# Changes to a minibinder against Replication protein A 32 kDa subunit

The target is the Replication protein A 32 kDa subunit from Dermatophagoides farinae.

Target sequence: MAVSDSDGDKITMANQISSARNIVHVSCSQIARLTNKDNGLVMFRQRIHSIIAIGVVQNIQEFVNRNIYTIDDYTGSSIEVHLYKNDVEDDIDFPIPDVFKTNYLEVIGMARVIDNKSFIVAFRIRVIKNPNEIPTHFLNVIQQSLLLEKRMKVTLKTKDQRKQIAW

Starting binder, the first reference: MFFEFPEDIPEEAKEAEEALEKMFKKLIKRGVLNLSDENIKKVVTWLAKPGNPEVMKELIDKIREILEEE

Nothing here has been tested at the bench; the structures and all effects on binding are computed predictions.

1. V32P is predicted to bind far worse than the reference. Val32, in the loop after the binder's first helix, lies against target Ser145 and Leu146, and its backbone hydrogen-bonds to Ser145. The proline variant cannot be placed reliably on the target. Proline's ring restricts the backbone, so the loop may no longer take the shape those contacts need.

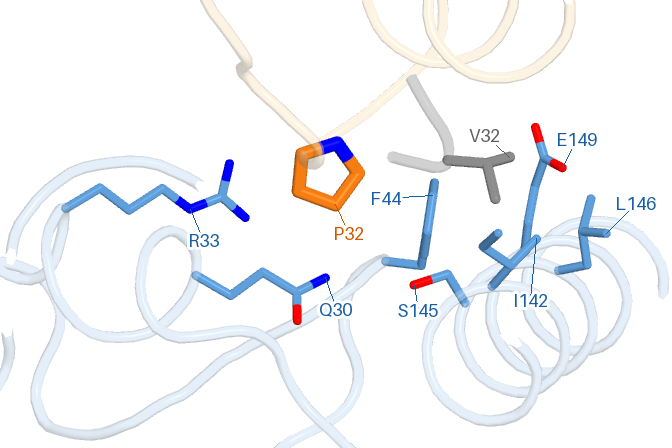
V32P overlaid on the reference pose, with the old side chain gray, the new one orange and target residues, including Ser145 and Leu146, blue. Only one of the repeated predictions is pictured each time, with dashes for its possible hydrogen bonds; the text goes by what most predictions agree on, which may be fewer bonds.

2. G31V also ranks far lower. Gly31 belongs to the same binder loop and only grazes target Phe44, and with valine there is no trustworthy model of the complex. So little contact hardly explains the result. More likely the turn needs a backbone geometry that is easy for glycine and strained for a branched residue.

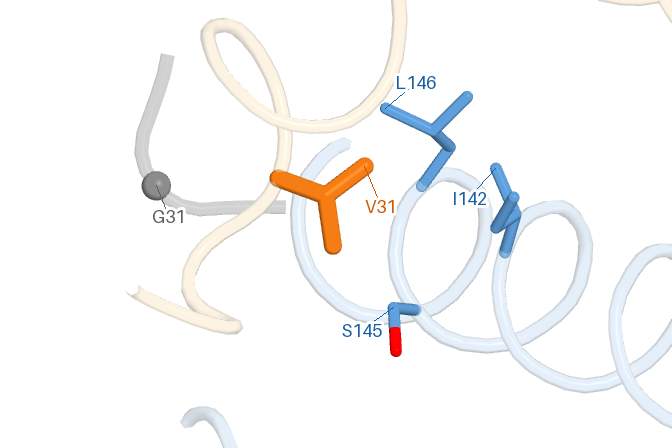
G31V beside target Ile142, Ser145 and Leu146.

3. With R30H, predicted binding is much weaker. Arg30, on the binder's first helix, forms a salt bridge with target Glu149, although it also sits near the like charge of target Lys153. Histidine is shorter and mostly neutral, and the variant finds no convincing position. The salt bridge appears to be worth more than any relief from repulsion.

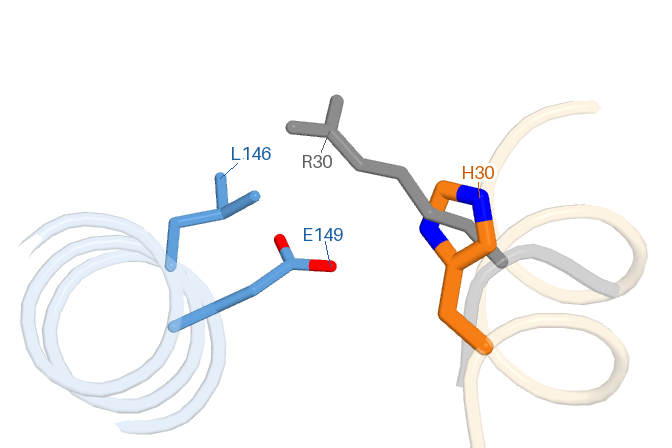
R30H overlaid on the reference pose, near target Leu146 and Glu149.

4. L33A makes the modelled interface deteriorate sharply. The binder's Leu33 reaches from the loop to target Phe138, and with alanine the binding mode becomes uncertain. A methyl group can cover little of an aromatic ring, so the loop probably loses a hydrophobic anchor.

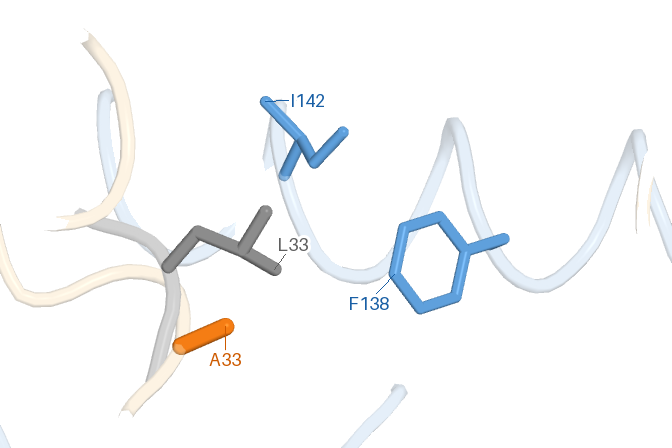
L33A overlaid on the reference pose, near target Phe138 and Ile142.

5. F24V/R30Y/V43M ranks far below the reference. Binder Phe24, on the first helix, meets target Phe138 and Ile142, while binder Val43, on the second, fits against target Tyr74, Thr75 and Phe138. The variant shrinks one side chain, lengthens the other and removes the charge that pairs with target Glu149. No dependable complex emerges, and any of the three changes could be responsible.

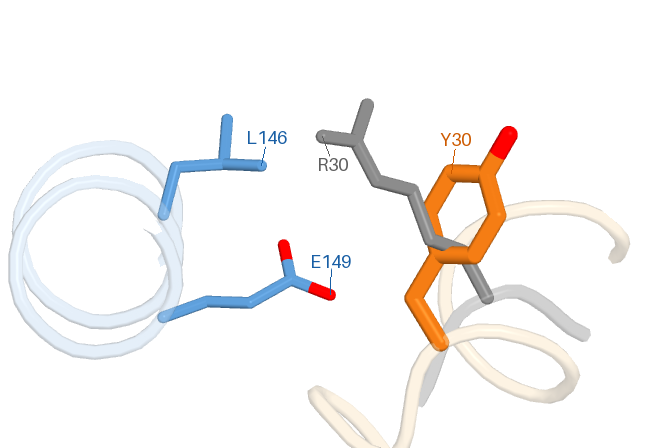
R30Y overlaid on the reference pose, near target Leu146 and Glu149.

6. R30A is predicted to bind much worse. Alanine cannot make the salt bridge to target Glu149, and the binder's placement is again unresolved. Since a small, helix-friendly residue fails as histidine does, the likely cause is the loss of arginine's charge and reach rather than a clash.

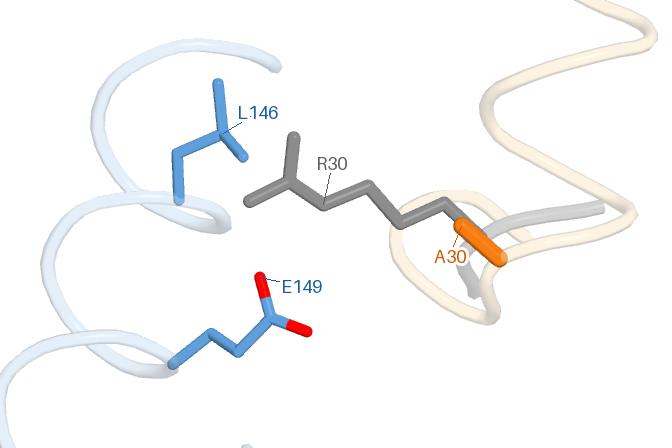
R30A overlaid on the reference pose, with target Leu146 and Glu149.

7. L33R ranks lower than the reference, though the drop is less severe than with alanine. The leucine that touches target Phe138 is gone, and the model cannot say with assurance where the variant sits. Arginine's long aliphatic stem may partly stand in for leucine, but its charged tip is poorly suited to a nonpolar patch.

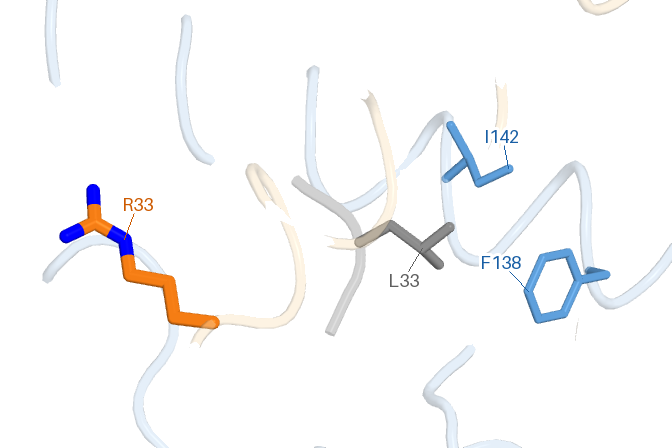
L33R overlaid on the reference pose, with target Phe138 and Ile142.

8. P50V is predicted to bind far better and becomes the reference. Pro50, on the binder's second helix, touches target Pro131 and Pro135; valine keeps Pro135 and exchanges Pro131 for target Tyr104 and Ile134. Nearby, binder Trp46 gains target Val56 and Phe138, and binder Asn52 gains a backbone hydrogen bond to target Asn132. Binder Phe3 meanwhile lets go of target Tyr104 and Pro131. Valine plausibly fits this hydrophobic patch better, and removing proline may also let the helix settle against it.

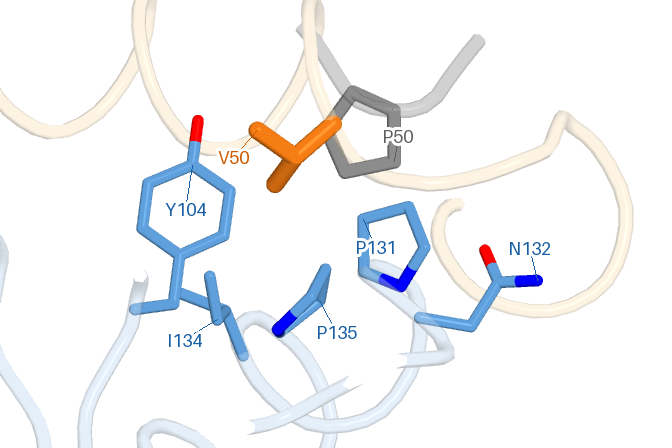
P50V among target Tyr104, Pro131, Ile134 and Pro135.

9. R30H, now on the Val50 background, again leaves predicted binding much weaker. The reference still pairs binder Arg30 with target Glu149, and the histidine variant has no well-defined docking position. Better packing at the second helix apparently cannot make up for losing this arginine.

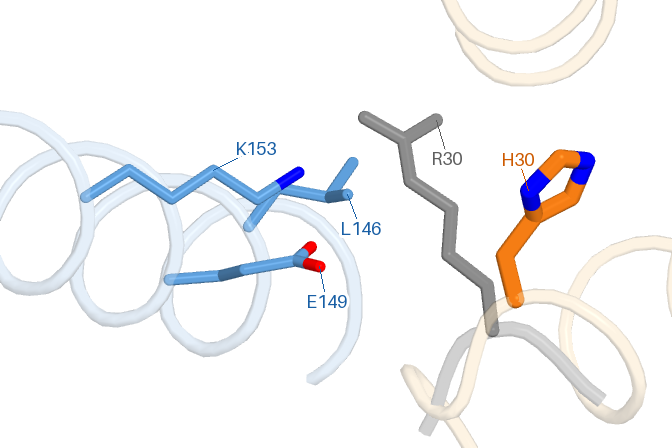
R30H with target Leu146, Glu149 and Lys153.

10. The modelled interface deteriorates badly with F24L/N39T/L47M. In the reference, binder Phe24 only brushes target Ile142, and binder Asn39 sits lightly by target Tyr74, Thr75 and Gly76. Leu47, on the binder's second helix, is well engaged with target Ile134, Pro135 and Phe138. That makes the more flexible methionine a natural suspect, but the variant cannot be positioned reliably and the changes are not separated.

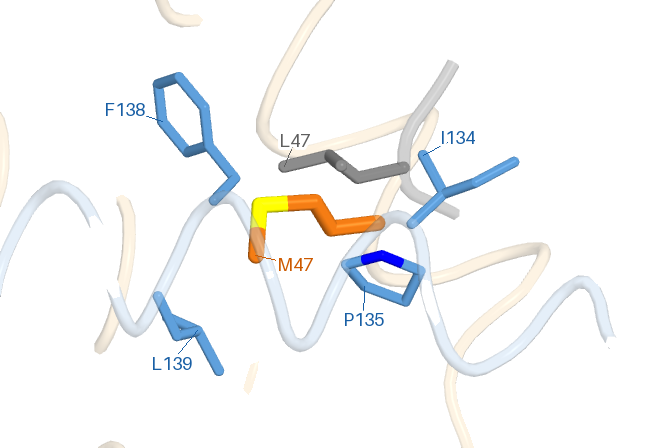
L47M against target Ile134, Pro135, Phe138 and Leu139.

11. F3S ranks higher and is carried forward with P50V. Near the binder's N-terminus, Phe3 no longer holds a lasting contact with the target, and serine makes none either. The gain appears elsewhere, as a hydrogen bond from binder Asn39 to the backbone of target Thr75. A small polar residue may suit a free tail better than an idle aromatic ring, but local contacts do not explain the improvement.

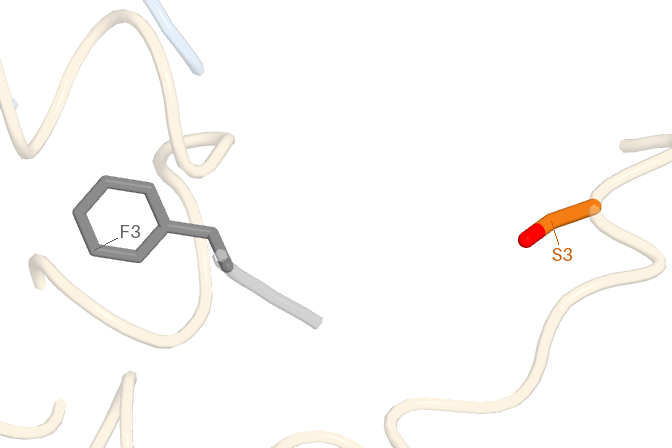
F3S with the old binder laid onto the new pose and no target residue near enough to draw.

12. V55F is predicted to bind far worse. Val55, on the binder's third helix, rests on target Asn132 and Pro135, whereas phenylalanine meets Pro135 and Thr136. The hydrogen bonds from binder Asn39 and Asn52 disappear, as does the contact between binder Met56 and target Pro135. The ring seems too bulky for this spot, disturbing the fit well beyond its own neighbours.

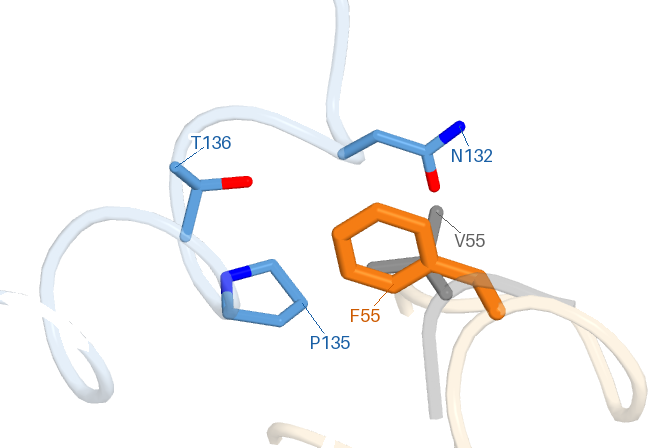
V55F beside target Asn132, Pro135 and Thr136.

13. Predicted binding is far weaker for V32D. Valine's backbone hydrogen bond to target Ser145 and its contact with target Leu146 give way to an aspartate lying against target Phe44. Binder Leu33 picks up target Gln30 and Arg33, while binder Asn34, Met56 and Ile63 lose their contacts with target Arg33, Pro135 and Ile142, respectively. The loop appears to rearrange, perhaps because a carboxylate is unwelcome in valine's nonpolar seat.

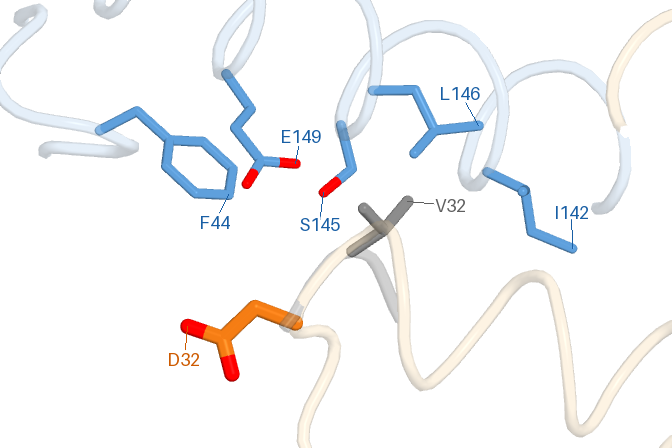
V32D with target Phe44, Ser145, Leu146 and Glu149.

14. V32P/V55F/I66L ranks far lower. Binder Pro32 touches target Phe44 and Ser145 but leaves Leu146, and its backbone hydrogen bond switches from target Ser145 to Arg33. On the third helix, Phe55 adds target Thr136 and Leu66 adds target Gln143; binder Phe5 also reaches target Tyr104 and Pro131. Added contacts evidently need not mean a better fit. V32P and V55F have each done badly alone, so this variant says little about I66L.

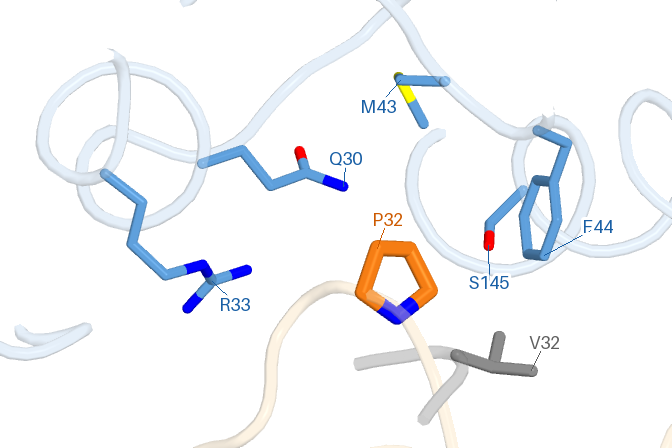
V32P with the old binder laid onto the new pose, near target Arg33, Phe44 and Ser145.

15. With V43E the modelled interface deteriorates severely. The binder's Val43 nestles among target Tyr74, Thr75 and Phe138, and the glutamate variant yields no credible bound arrangement. Burying a charge between those largely nonpolar groups would cost it its hydration, which suggests that this site needs an uncharged side chain.

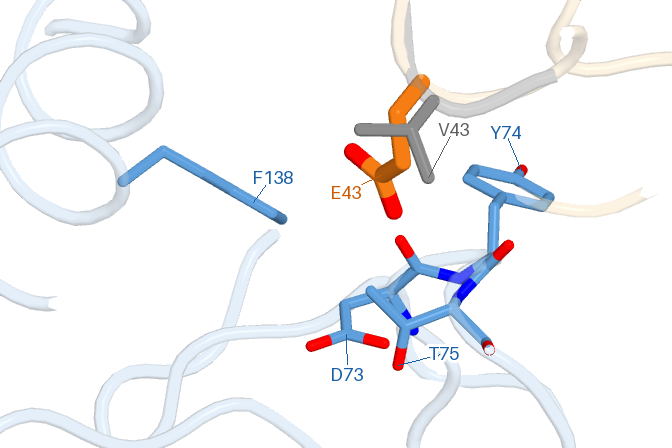
V43E overlaid on the reference pose, among target Asp73, Tyr74, Thr75 and Phe138.

16. M1S/L59V/I66L is predicted to bind better, and all three changes enter the reference. Binder residue 1 has no stable hold on the target in either form. On the third helix, Val59 keeps target Leu139 and adds Pro135, while Leu66 keeps target Leu146 and adds Gln143. Binder Arg30 now also leans on target Leu146, although binder Asn39 loses its hydrogen bond and binder Val55 loses target Pro135. A closer fit of the third helix is a reasonable reading, but no single change can take the credit.

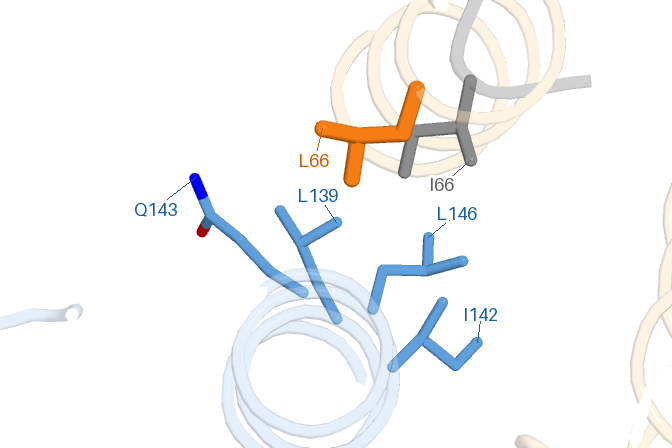
I66L beside target Leu139, Ile142, Gln143 and Leu146.

17. V55Q ranks lower than this reference. Where the binder's valine touches only target Asn132, glutamine also hydrogen-bonds to that residue's backbone and reaches target Pro135. One helical turn along, however, binder Val59 loses target Leu139. As with phenylalanine, a larger side chain here seems to make its new contacts at the expense of neighbouring ones.

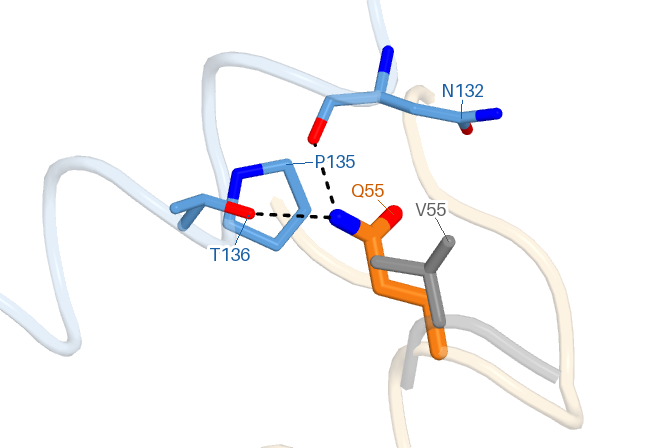
V55Q with target Asn132, Pro135 and Thr136.

18. For V32P/T45K/V55F, predicted binding is much weaker. Binder Pro32 again turns to target Arg33 and Phe44, giving up target Ile142, Leu146 and the hydrogen bond to Ser145. Binder Phe55 gains target Pro135 as binder Val59 loses it, and position 45 on the second helix makes no consistent contact before or after. Binder Arg30 also leaves target Leu146, and binder Asn34 loses its hydrogen bond to target Ser29. The two previously harmful changes probably suffice to explain this, leaving the effect of T45K unknown.

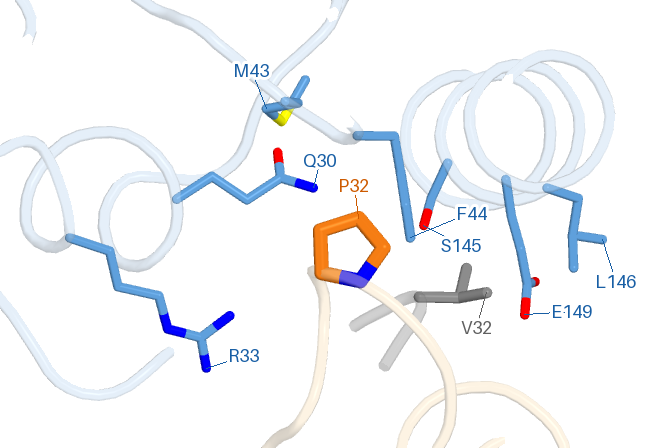
V32P near target Arg33, Phe44, Ser145 and Leu146.

19. L33I/N34D/L47K is predicted to bind far worse. In the reference's loop, Leu33 touches target Ile142 and Asn34 makes a backbone hydrogen bond to target Ser29, while binder Leu47 covers target Ile134, Pro135 and Phe138. The variant's position on the target is left in doubt. A lysine charge in that hydrophobic patch is the likeliest cause, though the loop changes may contribute.

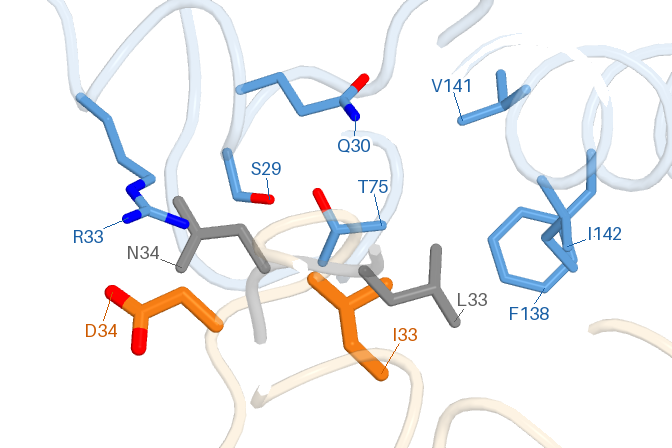
L33I and N34D with target Ser29, Arg33, Phe138 and Ile142.

The best design is variant 16, which carries M1S/F3S/P50V/L59V/I66L. It ranks far higher than the start, and its interface is predicted with confidence.

Final sequence: SFSEFPEDIPEEAKEAEEALEKMFKKLIKRGVLNLSDENIKKVVTWLAKVGNPEVMKEVIDKIRELLEEE

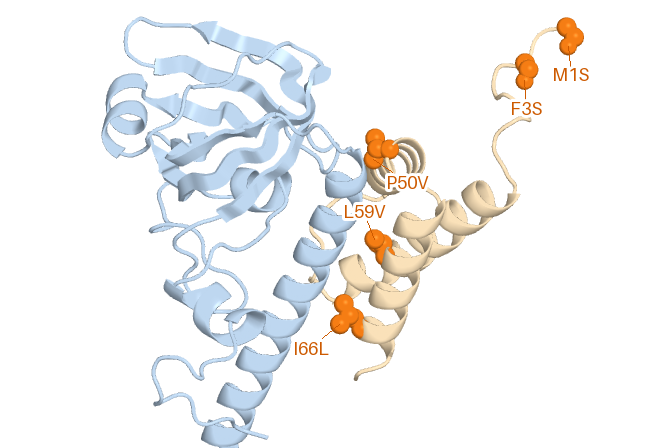
The final complex, with the target pale blue, the binder pale orange and side chains that differ from the start as orange spheres.

The predictions favor a binder that lays well-fitted hydrophobic side chains along the target helix bearing Ile134, Pro135, Phe138, Leu139, Ile142 and Leu146. On the binder's second helix, that means compact Val43, aliphatic Leu47 and aromatic Trp46, which also reaches target Tyr74 and Tyr104 but was never varied. Valine in place of proline at binder position 50 gives the clearest single gain. On the third helix they favor a small residue, valine, at 55, with aliphatic side chains at 59, 63 and 66; Val59 and Leu66 are supported only together, alongside Ser1. Away from the interface, serine does better than phenylalanine at binder position 3.

They also favor keeping the end of the binder's first helix and its loop intact: Arg30 for the salt bridge with target Glu149, Gly31 probably for the turn, Val32 for nonpolar contact and the backbone hydrogen bond to target Ser145, and Leu33 as a hydrophobic anchor. What they disfavor in the binder is proline at 32, a trimmed side chain at 33, extra bulk at 55, and charge at 32, 33, 43 and probably 47.